# Substitutions in a minibinder against a DUF3850 protein

The binder covers a surface of loops and strands on a DUF3850 domain-containing protein from Eubacteriales. Part of it is rich in aspartate and glutamate, and part is formed by hydrophobic side chains near the target's N-terminus. All structures and binding outcomes here are computed predictions, not laboratory measurements.

Target sequence: MQFLYDKQVVVKRYSSTLGEFNRPNKTLVEVGTYECHTAESSTTTAQLQPQKKNTTDLTLYTDPEAPIKRGDILYIYELDEYDKPIMSTEFKAIADKPYKKRTQLIVSLLSEEEV

Starting binder, 94 residues: SLYITLALIKIQEEILEAILNDPSKLPNIIEKLDKYSKNPDYSEEVMQMKRRVRRAIRAYEEGKLKSEKEREIWYEGLELYFEYLKEKILKLLQ

Modelled complex:
Amino acid sequence: MQFLYDKQVVVKRYSSTLGEFNRPNKTLVEVGTYECHTAESSTTTAQLQPQKKNTTDLTLYTDPEAPIKRGDILYIYELDEYDKPIMSTEFKAIADKPYKKRTQLIVSLLSEEEV
Amino acid sequence: SLYITLALIKIQEEILEAILNDPSKLPNIIEKLDKYSKNPDYSEEVMQMKRRVRRAIRAYEEGKLKSEKEREIWYEGLELYFEYLKEKILKLLQ
Repeated sequence: MQFLYDKQVVVKRYSSTLGEFNRPNKTLVEVGTYECHTAESSTTTAQLQPQKKNTTDLTLYTDPEAPIKRGDILYIYELDEYDKPIMSTEFKAIADKPYKKRTQLIVSLLSEEEV
Repeated sequence: SLYITLALIKIQEEILEAILNDPSKLPNIIEKLDKYSKNPDYSEEVMQMKRRVRRAIRAYEEGKLKSEKEREIWYEGLELYFEYLKEKILKLLQ
């Protein structure tokens, strides 16, 4: 529900360009900024599984037309009363498994050191 | 406190009434909310209410609250959001 969006996500993506002497170069390019919401997964059952390193159980919800792709770097900020990002609240994540529902794009969030 | 909780719920109703009937009253509601901004127990919820009121003020200034249908859409969305906030505010009473 768009009225529940209380945060902002800045989406960045690596783009390949040619640098000096026609060598490949990877640069981080800003894709866009969107209103969003984040929530923890509500799994309550303890399971006998090996614990994965750096697994984050967070989900991002945003505009269904946001062009977020797997591997995008996400900078997520809380908003003040004027809808300005509060820079000290920066949360950095990597987009995983984006899928579009009728009213929302849903994105799994990975820690920034997930490789 | 019970007093602040009831005051905030009443202000939510005032916001909804203003959206539907007279959005020019919305800036005065910001002033009412400011009375509660300094209470650390309620500061997050008050800030969220102020943010939604400021969004409505901008929509009104941009001519996006002219028709009854536009106002009803805003009313319904804010009513749903305020039910969510009301649950959080009521939990502060335990």

At the start, the binder's helix 3 faces the acidic loop around the target's Glu81, while helix 4 lies against the target's Phe3 and Leu4. Each design is made from, and compared with, the best one so far, called the parent.

## Arg54 to Leu, Leu80 to Ile

What do Arg54 to Leu and Leu80 to Ile do to binding?

They weaken predicted binding and are dropped. The parent's Arg54, on helix 3, forms a salt bridge with the target's Glu81 and a hydrogen bond to its Tyr82. Leucine can make neither, and that uncompensated loss may be the cost. The binder's Leu80 has no steady target contact, though its substitution could also contribute.

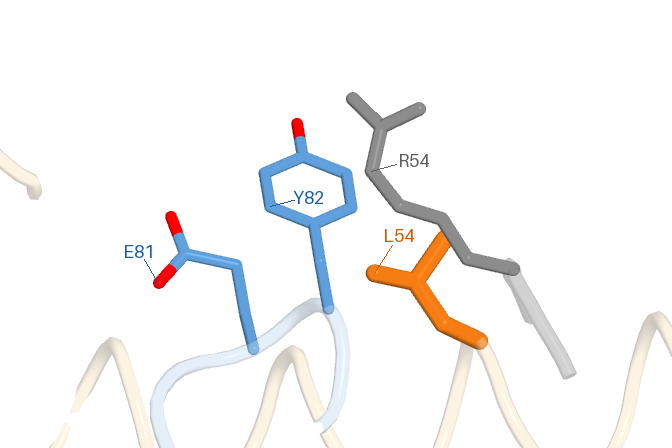
Arg54 to Leu beside the target's Glu81 and Tyr82, with the old side chain gray, the new one orange and target residues blue. Dashes in these pictures mark polar contacts in a single prediction; the discussion ignores those that don't recur across predictions.

## Lys50 to His, Arg55 to His

Following Lys50 to His and Arg55 to His, how does the design compare with the parent?

It is predicted to bind far worse, so the parent stays. The binder's Lys50 pairs with the target's Glu81, and Arg55 with the target's Glu35 and Asp83. Histidine is shorter and mostly neutral, so it probably cannot sustain these salt bridges.

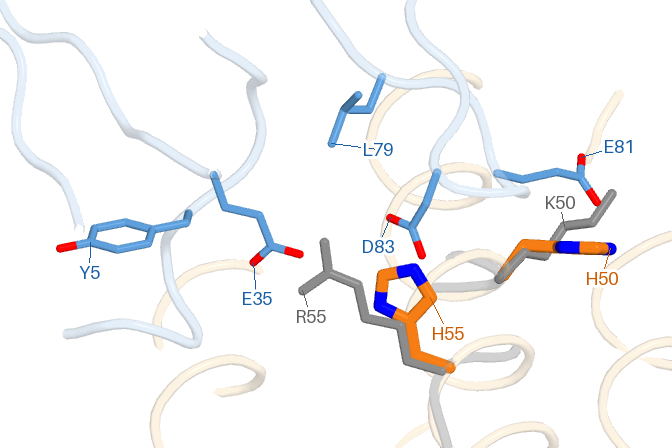
Arg55 to His and Lys50 to His, laid onto the parent's pose near the target's Glu35, Glu81 and Asp83.

## Arg51 to Tyr, Gly77 to Tyr

Is this a worse binder than the parent after Arg51 to Tyr and Gly77 to Tyr?

Yes, far worse by prediction, and both are discarded. The parent's Arg51 rests against the target's Asp6 and Glu81 and pairs with its Asp83, acidic surroundings that suit a positive charge. The binder's Gly77 only grazes the target's Phe3, but a large ring there might crowd the interface.

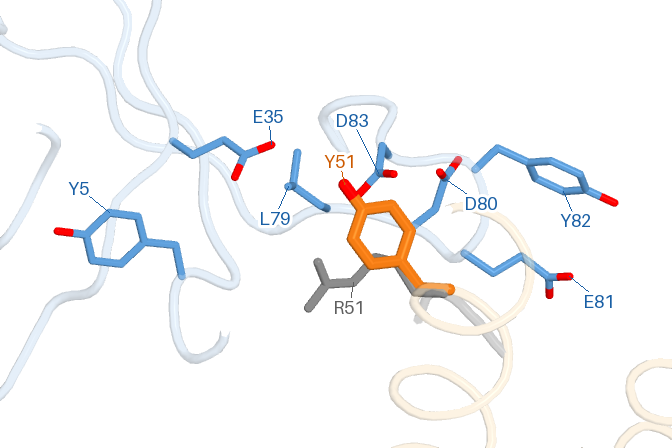
Arg51 to Tyr, laid onto the parent's pose near the target's Asp80, Glu81 and Asp83.

## Arg52 to Val, Leu80 to Gln

If Arg52 to Val and Leu80 to Gln go into the binder, is the complex more or less stable?

It is predicted to be more stable, and this design becomes the parent. Arg52's hydrogen bonds to the backbone of the target's Phe3 and Tyr5 disappear, and neither new residue makes steady target contact.

The binder shifts, however: its Met47 reaches the target's Ile86, and its Gln48 hydrogen-bonds to the backbone of the target's Leu79. This seating may be better overall, although the binder's Arg51 leaves the target's Asp83 and the binder's Glu44 approaches the like-charged target Glu78. Neither substitution can be credited alone.

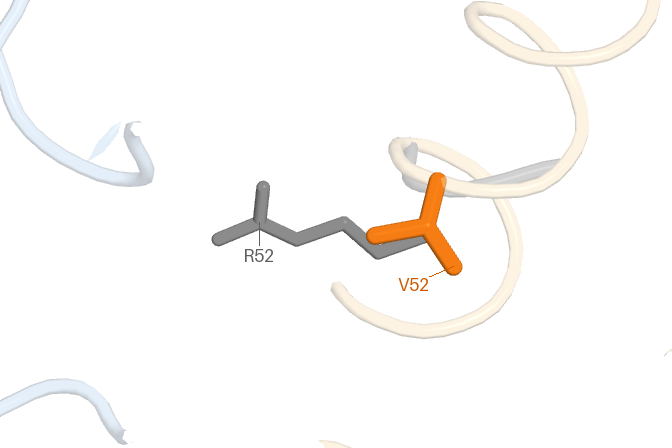
Arg52 to Val, with the old binder laid onto the new pose and no target residue close enough to draw.

## Met47 to Val, Gln48 to His

What effect do Met47 to Val and Gln48 to His have on binding?

Nothing notable; predicted binding holds steady, and the parent is kept. Valine retains methionine's contacts with the target's Asp80 and Glu81 but misses its Ile86, and histidine loses the hydrogen bond to the target's Leu79. Those contacts appear dispensable here.

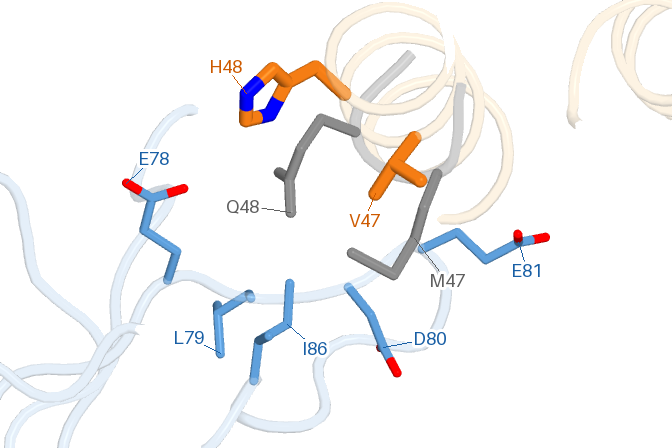
Met47 to Val and Gln48 to His beside the target's Leu79, Asp80, Glu81 and Ile86.

## Arg54 to Lys, Leu78 to Ser

After Arg54 to Lys and Leu78 to Ser, how does binding compare with the parent's?

It is computed to be far weaker, and neither is kept. Lysine preserves the charge but lacks arginine's reach toward the target's Glu81 and Tyr82. On helix 4, small, polar serine replaces a leucine that lies against the target's Phe3. Either loss could matter.

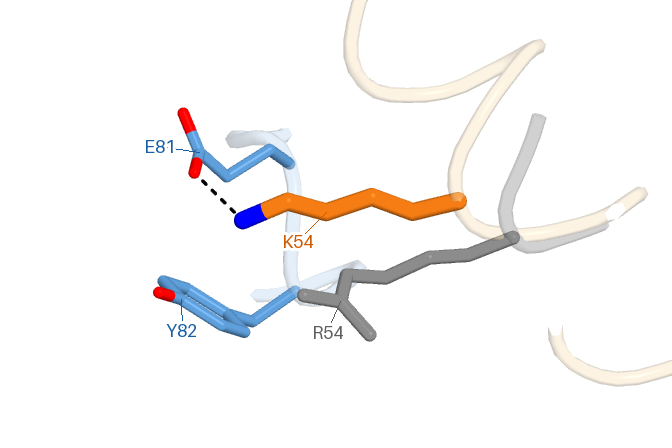
Arg54 to Lys beside the target's Glu81 and Tyr82.

## Arg54 to Met, Arg55 to Ser

Do Arg54 to Met and Arg55 to Ser make a worse binder than the parent?

Yes, predicted binding falls sharply, and the parent stands. Its Arg55 now hydrogen-bonds to the backbone of the target's Phe3 and Tyr5, besides pairing with the target's Glu35 and Asp83. Removing it along with Arg54 probably strips too much positive charge and hydrogen bonding from helix 3.

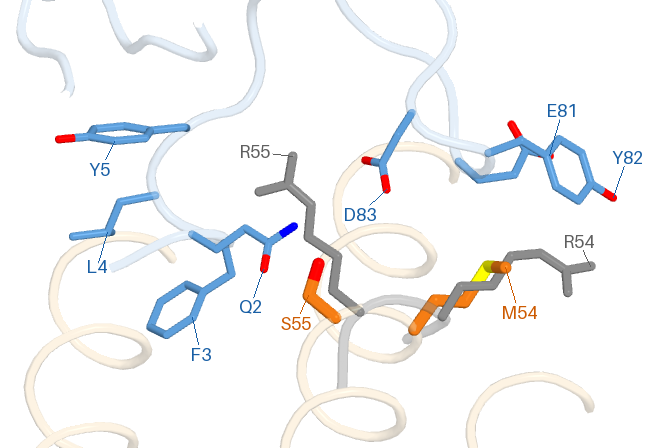
Arg55 to Ser and Arg54 to Met near the target's Phe3, Tyr5, Glu81, Tyr82 and Asp83.

## Arg51 to Val, Arg55 to His, Lys88 to Gln

With Arg51 to Val, Arg55 to His and Lys88 to Gln, is the complex more or less stable?

The modelled complex is much less stable, so the design is set aside. The parent's Arg51 stretches along the target's Asp6, Leu79, Asp80 and Glu81, which valine is probably too short to do. The binder's Lys88 has no steady target contact, but every substitution here removes positive charge that may attract this acidic surface.

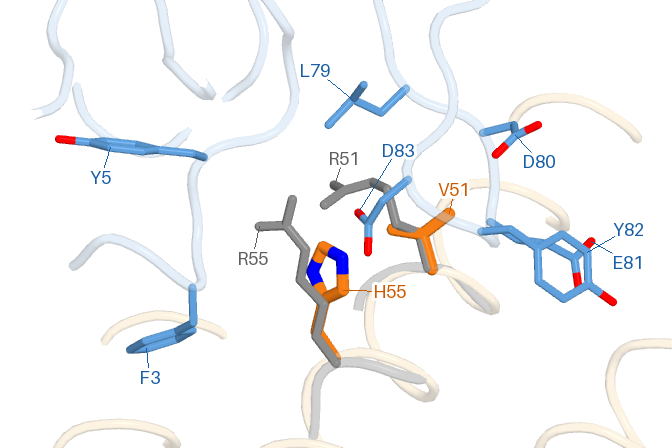
Arg55 to His and Arg51 to Val, laid onto the parent's pose near the target's Phe3, Tyr5, Glu81 and Asp83.

## Met47 to Lys, Arg54 to Lys

What happens to binding with Met47 to Lys and Arg54 to Lys?

It is predicted to weaken greatly, and the parent remains. Its Met47 lies against the target's Asp80, Glu81 and Ile86, where added positive charge might seem welcome. Charge alone is apparently insufficient. Both designs with Lys54 fare badly, though neither isolates it.

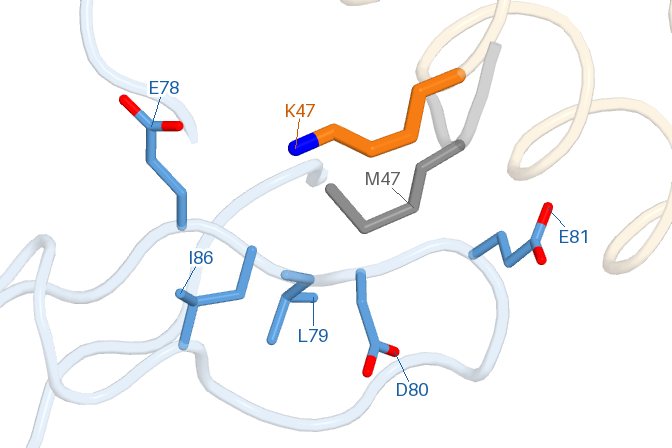
Met47 to Lys near the target's Glu78, Asp80, Glu81 and Ile86.

## Gln48 to Leu, Arg54 to Tyr, Leu78 to Met

Following Gln48 to Leu, Arg54 to Tyr and Leu78 to Met, how does the design compare with the parent?

It is expected to bind far worse and is dropped. Leucine's side chain cannot hydrogen-bond to the target's Leu79, tyrosine cannot form a salt bridge with its Glu81, and methionine may sit differently on its Phe3. The polar losses may add up, but no reliable model of this complex emerges to show it.

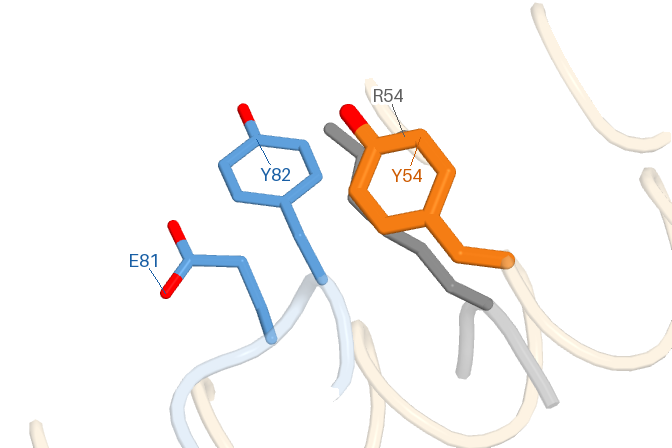
Arg54 to Tyr beside the target's Glu81 and Tyr82.

## Met47 to Arg, Val52 to Gln, Arg54 to Tyr

Is this a worse binder than the parent after Met47 to Arg, Val52 to Gln and Arg54 to Tyr?

No, it is predicted to bind better, and it becomes the parent. Arg47 keeps contact with the target's Asp80 and Ile86, adding a salt bridge to its Glu78 and a hydrogen bond to its Leu79 backbone. Tyr54 gives up arginine's polar bonds but still rests on the target's Glu81 and Tyr82, while Gln52 just brushes the target's Phe3.

Elsewhere, the binder's Arg51 regains the target's Asp83, and the binder's Tyr81 and Tyr84 settle onto the target's Phe3 and Leu4, respectively. The binder's Arg55 loses its hydrogen bonds to the target backbone. Since the previous design also carries Tyr54, its effect seems to depend on the accompanying substitutions.

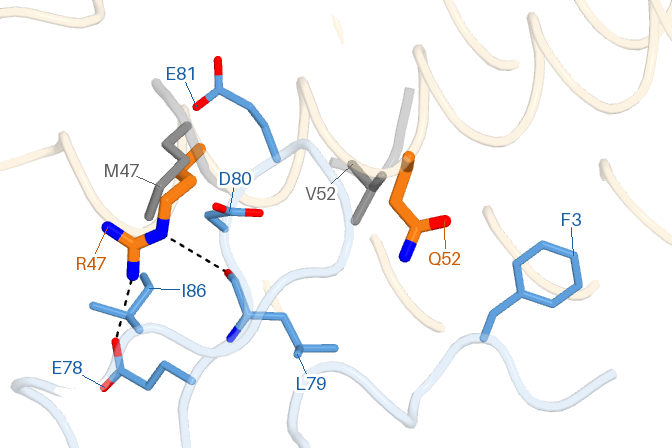
Met47 to Arg and Val52 to Gln with the target's Phe3, Glu78, Leu79, Asp80 and Ile86.

## Arg55 to Tyr, Leu78 to Tyr

If Arg55 to Tyr and Leu78 to Tyr go in, is the complex more or less stable?

Predicted stability drops steeply, and neither is retained. The parent's Arg55 now only skims the target's Met1, Phe3 and Asp83, so its contacts hardly explain the result. The binder's Leu78 already sits against the target's Phe3, and bulky rings may not fit around that residue.

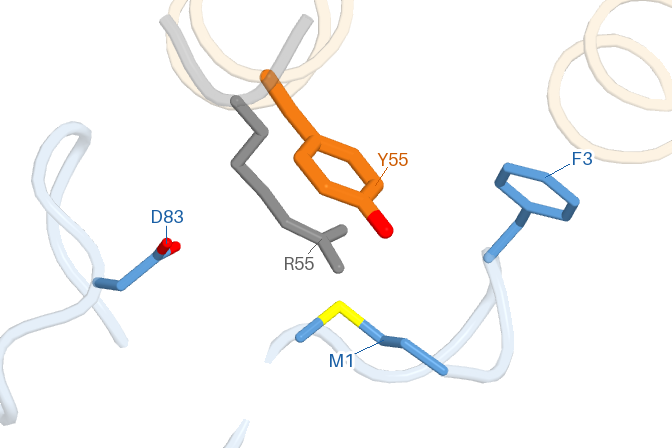
Arg55 to Tyr near the target's Met1, Phe3 and Asp83.

## Glu44 to Lys, Ile89 to Met

What do Glu44 to Lys and Ile89 to Met do to binding?

They strengthen predicted binding, and both pass into the new parent. The binder's Glu44 puts a negative charge near the target's Glu78, whereas Lys44 forms a salt bridge with it. The binder's Arg47 loses its hydrogen bond to the target's Leu79, and position 89 has no steady target contact before or after. Turning repulsion into attraction is the likeliest explanation, though the substitutions are not tested separately.

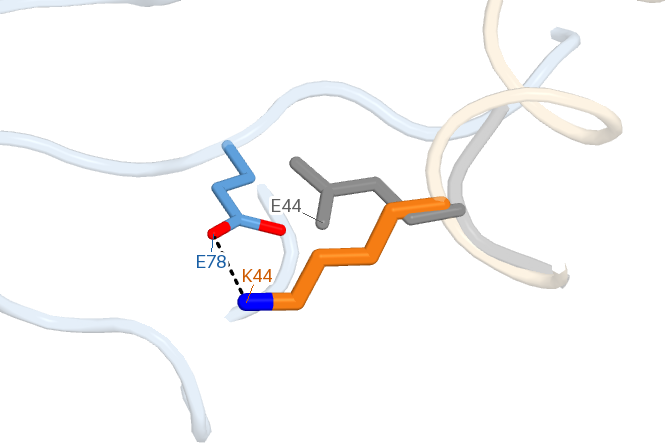
Glu44 to Lys beside the target's Glu78.

## Arg47 to Lys, Arg51 to Ile

After Arg47 to Lys and Arg51 to Ile, how does the design measure up to the parent?

Its computed binding is far worse, so the parent stays. The binder's Arg51 hydrogen-bonds to the target's Tyr5 backbone and pairs with its Asp83, neither of which isoleucine's side chain can do. Lys47 may also reach the target's Glu78 less easily than arginine does.

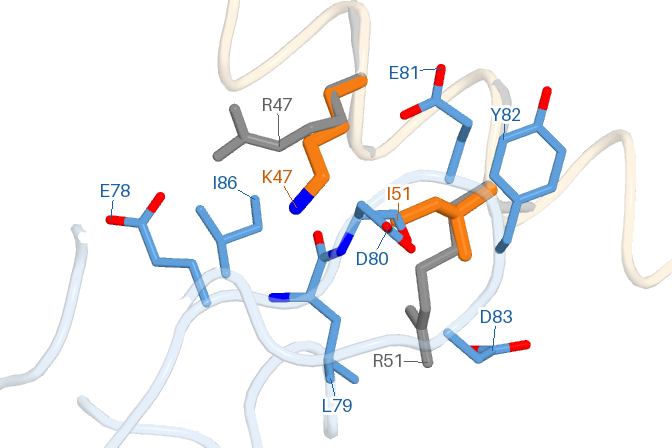
Arg51 to Ile and Arg47 to Lys, laid onto the parent's pose near the target's Glu78, Asp80, Glu81 and Asp83.

## Ile19 to Val, Leu78 to Met

Do Ile19 to Val and Leu78 to Met make a worse binder than the parent?

No, predicted binding is about the same, and the parent is unchanged. Position 19, on helix 1, has no steady target contact with either side chain. Met78 covers the target's Phe3 as leucine does, suggesting that a similar hydrophobic residue serves there. The binder's Gln80 gains contact with the target's Leu4 without evident benefit.

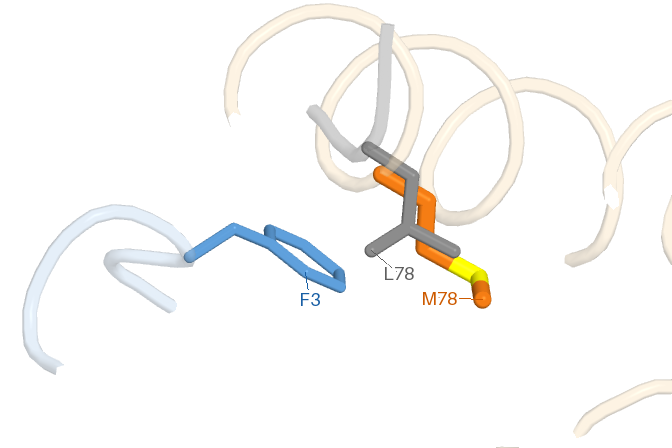
Leu78 to Met beside the target's Phe3.

## Tyr81 to Ile, Tyr84 to Glu

With Tyr81 to Ile and Tyr84 to Glu in the binder, is the complex more or less stable?

It is predicted to be far less stable, and both are discarded. The parent's Tyr81 lies across the target's Phe3 and Leu4 and hydrogen-bonds to its Asp6, while Tyr84 covers the target's Leu4 and His37. Isoleucine lacks the ring and hydroxyl, and glutamate brings charge to a largely hydrophobic contact, so either could loosen helix 4's hold.

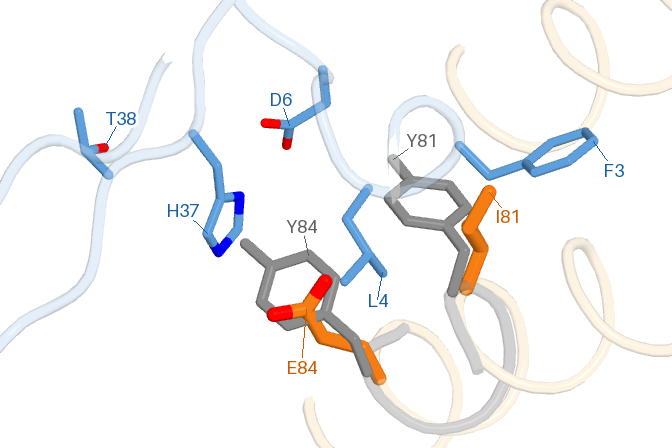
Tyr81 to Ile and Tyr84 to Glu near the target's Phe3, Leu4, Asp6 and His37.

## Gln48 to Asn, Leu78 to Met

What effect do Gln48 to Asn and Leu78 to Met have on binding?

Predicted binding holds steady, and the parent is kept. The shorter Asn48 loses the hydrogen bond to the target's Leu79, and Met78 only grazes the target's Phe3. The binder's Tyr84 also leaves the target's Leu4. The binder's Arg51 trades its polar bonds to the target's Tyr5 and Asp83 for a hydrogen bond to the Leu79 backbone, which may partly compensate.

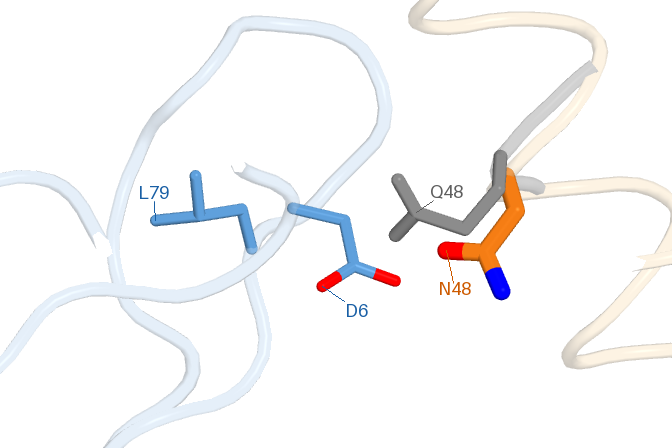
Gln48 to Asn near the target's Asp6 and Leu79.

## What this target wants from a binder

The best design carries Glu44 to Lys, Met47 to Arg, Arg52 to Gln (by way of Val), Arg54 to Tyr, Leu80 to Gln and Ile89 to Met. It is predicted to bind far better than the start, with a confidently modelled interface.

Final sequence: SLYITLALIKIQEEILEAILNDPSKLPNIIEKLDKYSKNPDYSKEVRQMKRQVYRAIRAYEEGKLKSEKEREIWYEGLEQYFEYLKEKMLKLLQ

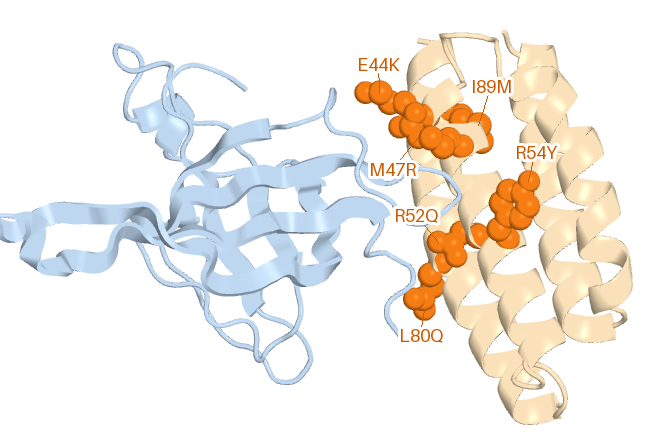
The final complex, with the target pale blue, the binder pale orange and side chains that differ from the start as orange spheres.

On helix 3, the predictions favor long, positive side chains facing the target's acids. The binder's Lys44 and Arg47 pair with the target's Glu78, Lys50 with the target's Glu81, and Arg51 and Arg58 with the target's Asp83. Binder position 54 takes arginine, or tyrosine when accompanied by Arg47 and Gln52, while position 48 tolerates glutamine, histidine or asparagine.

On helix 4, they favor aromatic and hydrophobic cover for the target's N-terminal residues, supplied by the binder's Trp74, Tyr81 and Tyr84, with leucine or methionine at 78.

They disfavor designs that replace the binder's Arg51 or Arg55, put lysine at 54, put serine or tyrosine at 78, or remove Tyr81 and Tyr84 together. Negative charge near the target's Glu78 also seems best avoided. Because every design combines substitutions, these preferences for single positions remain inferences.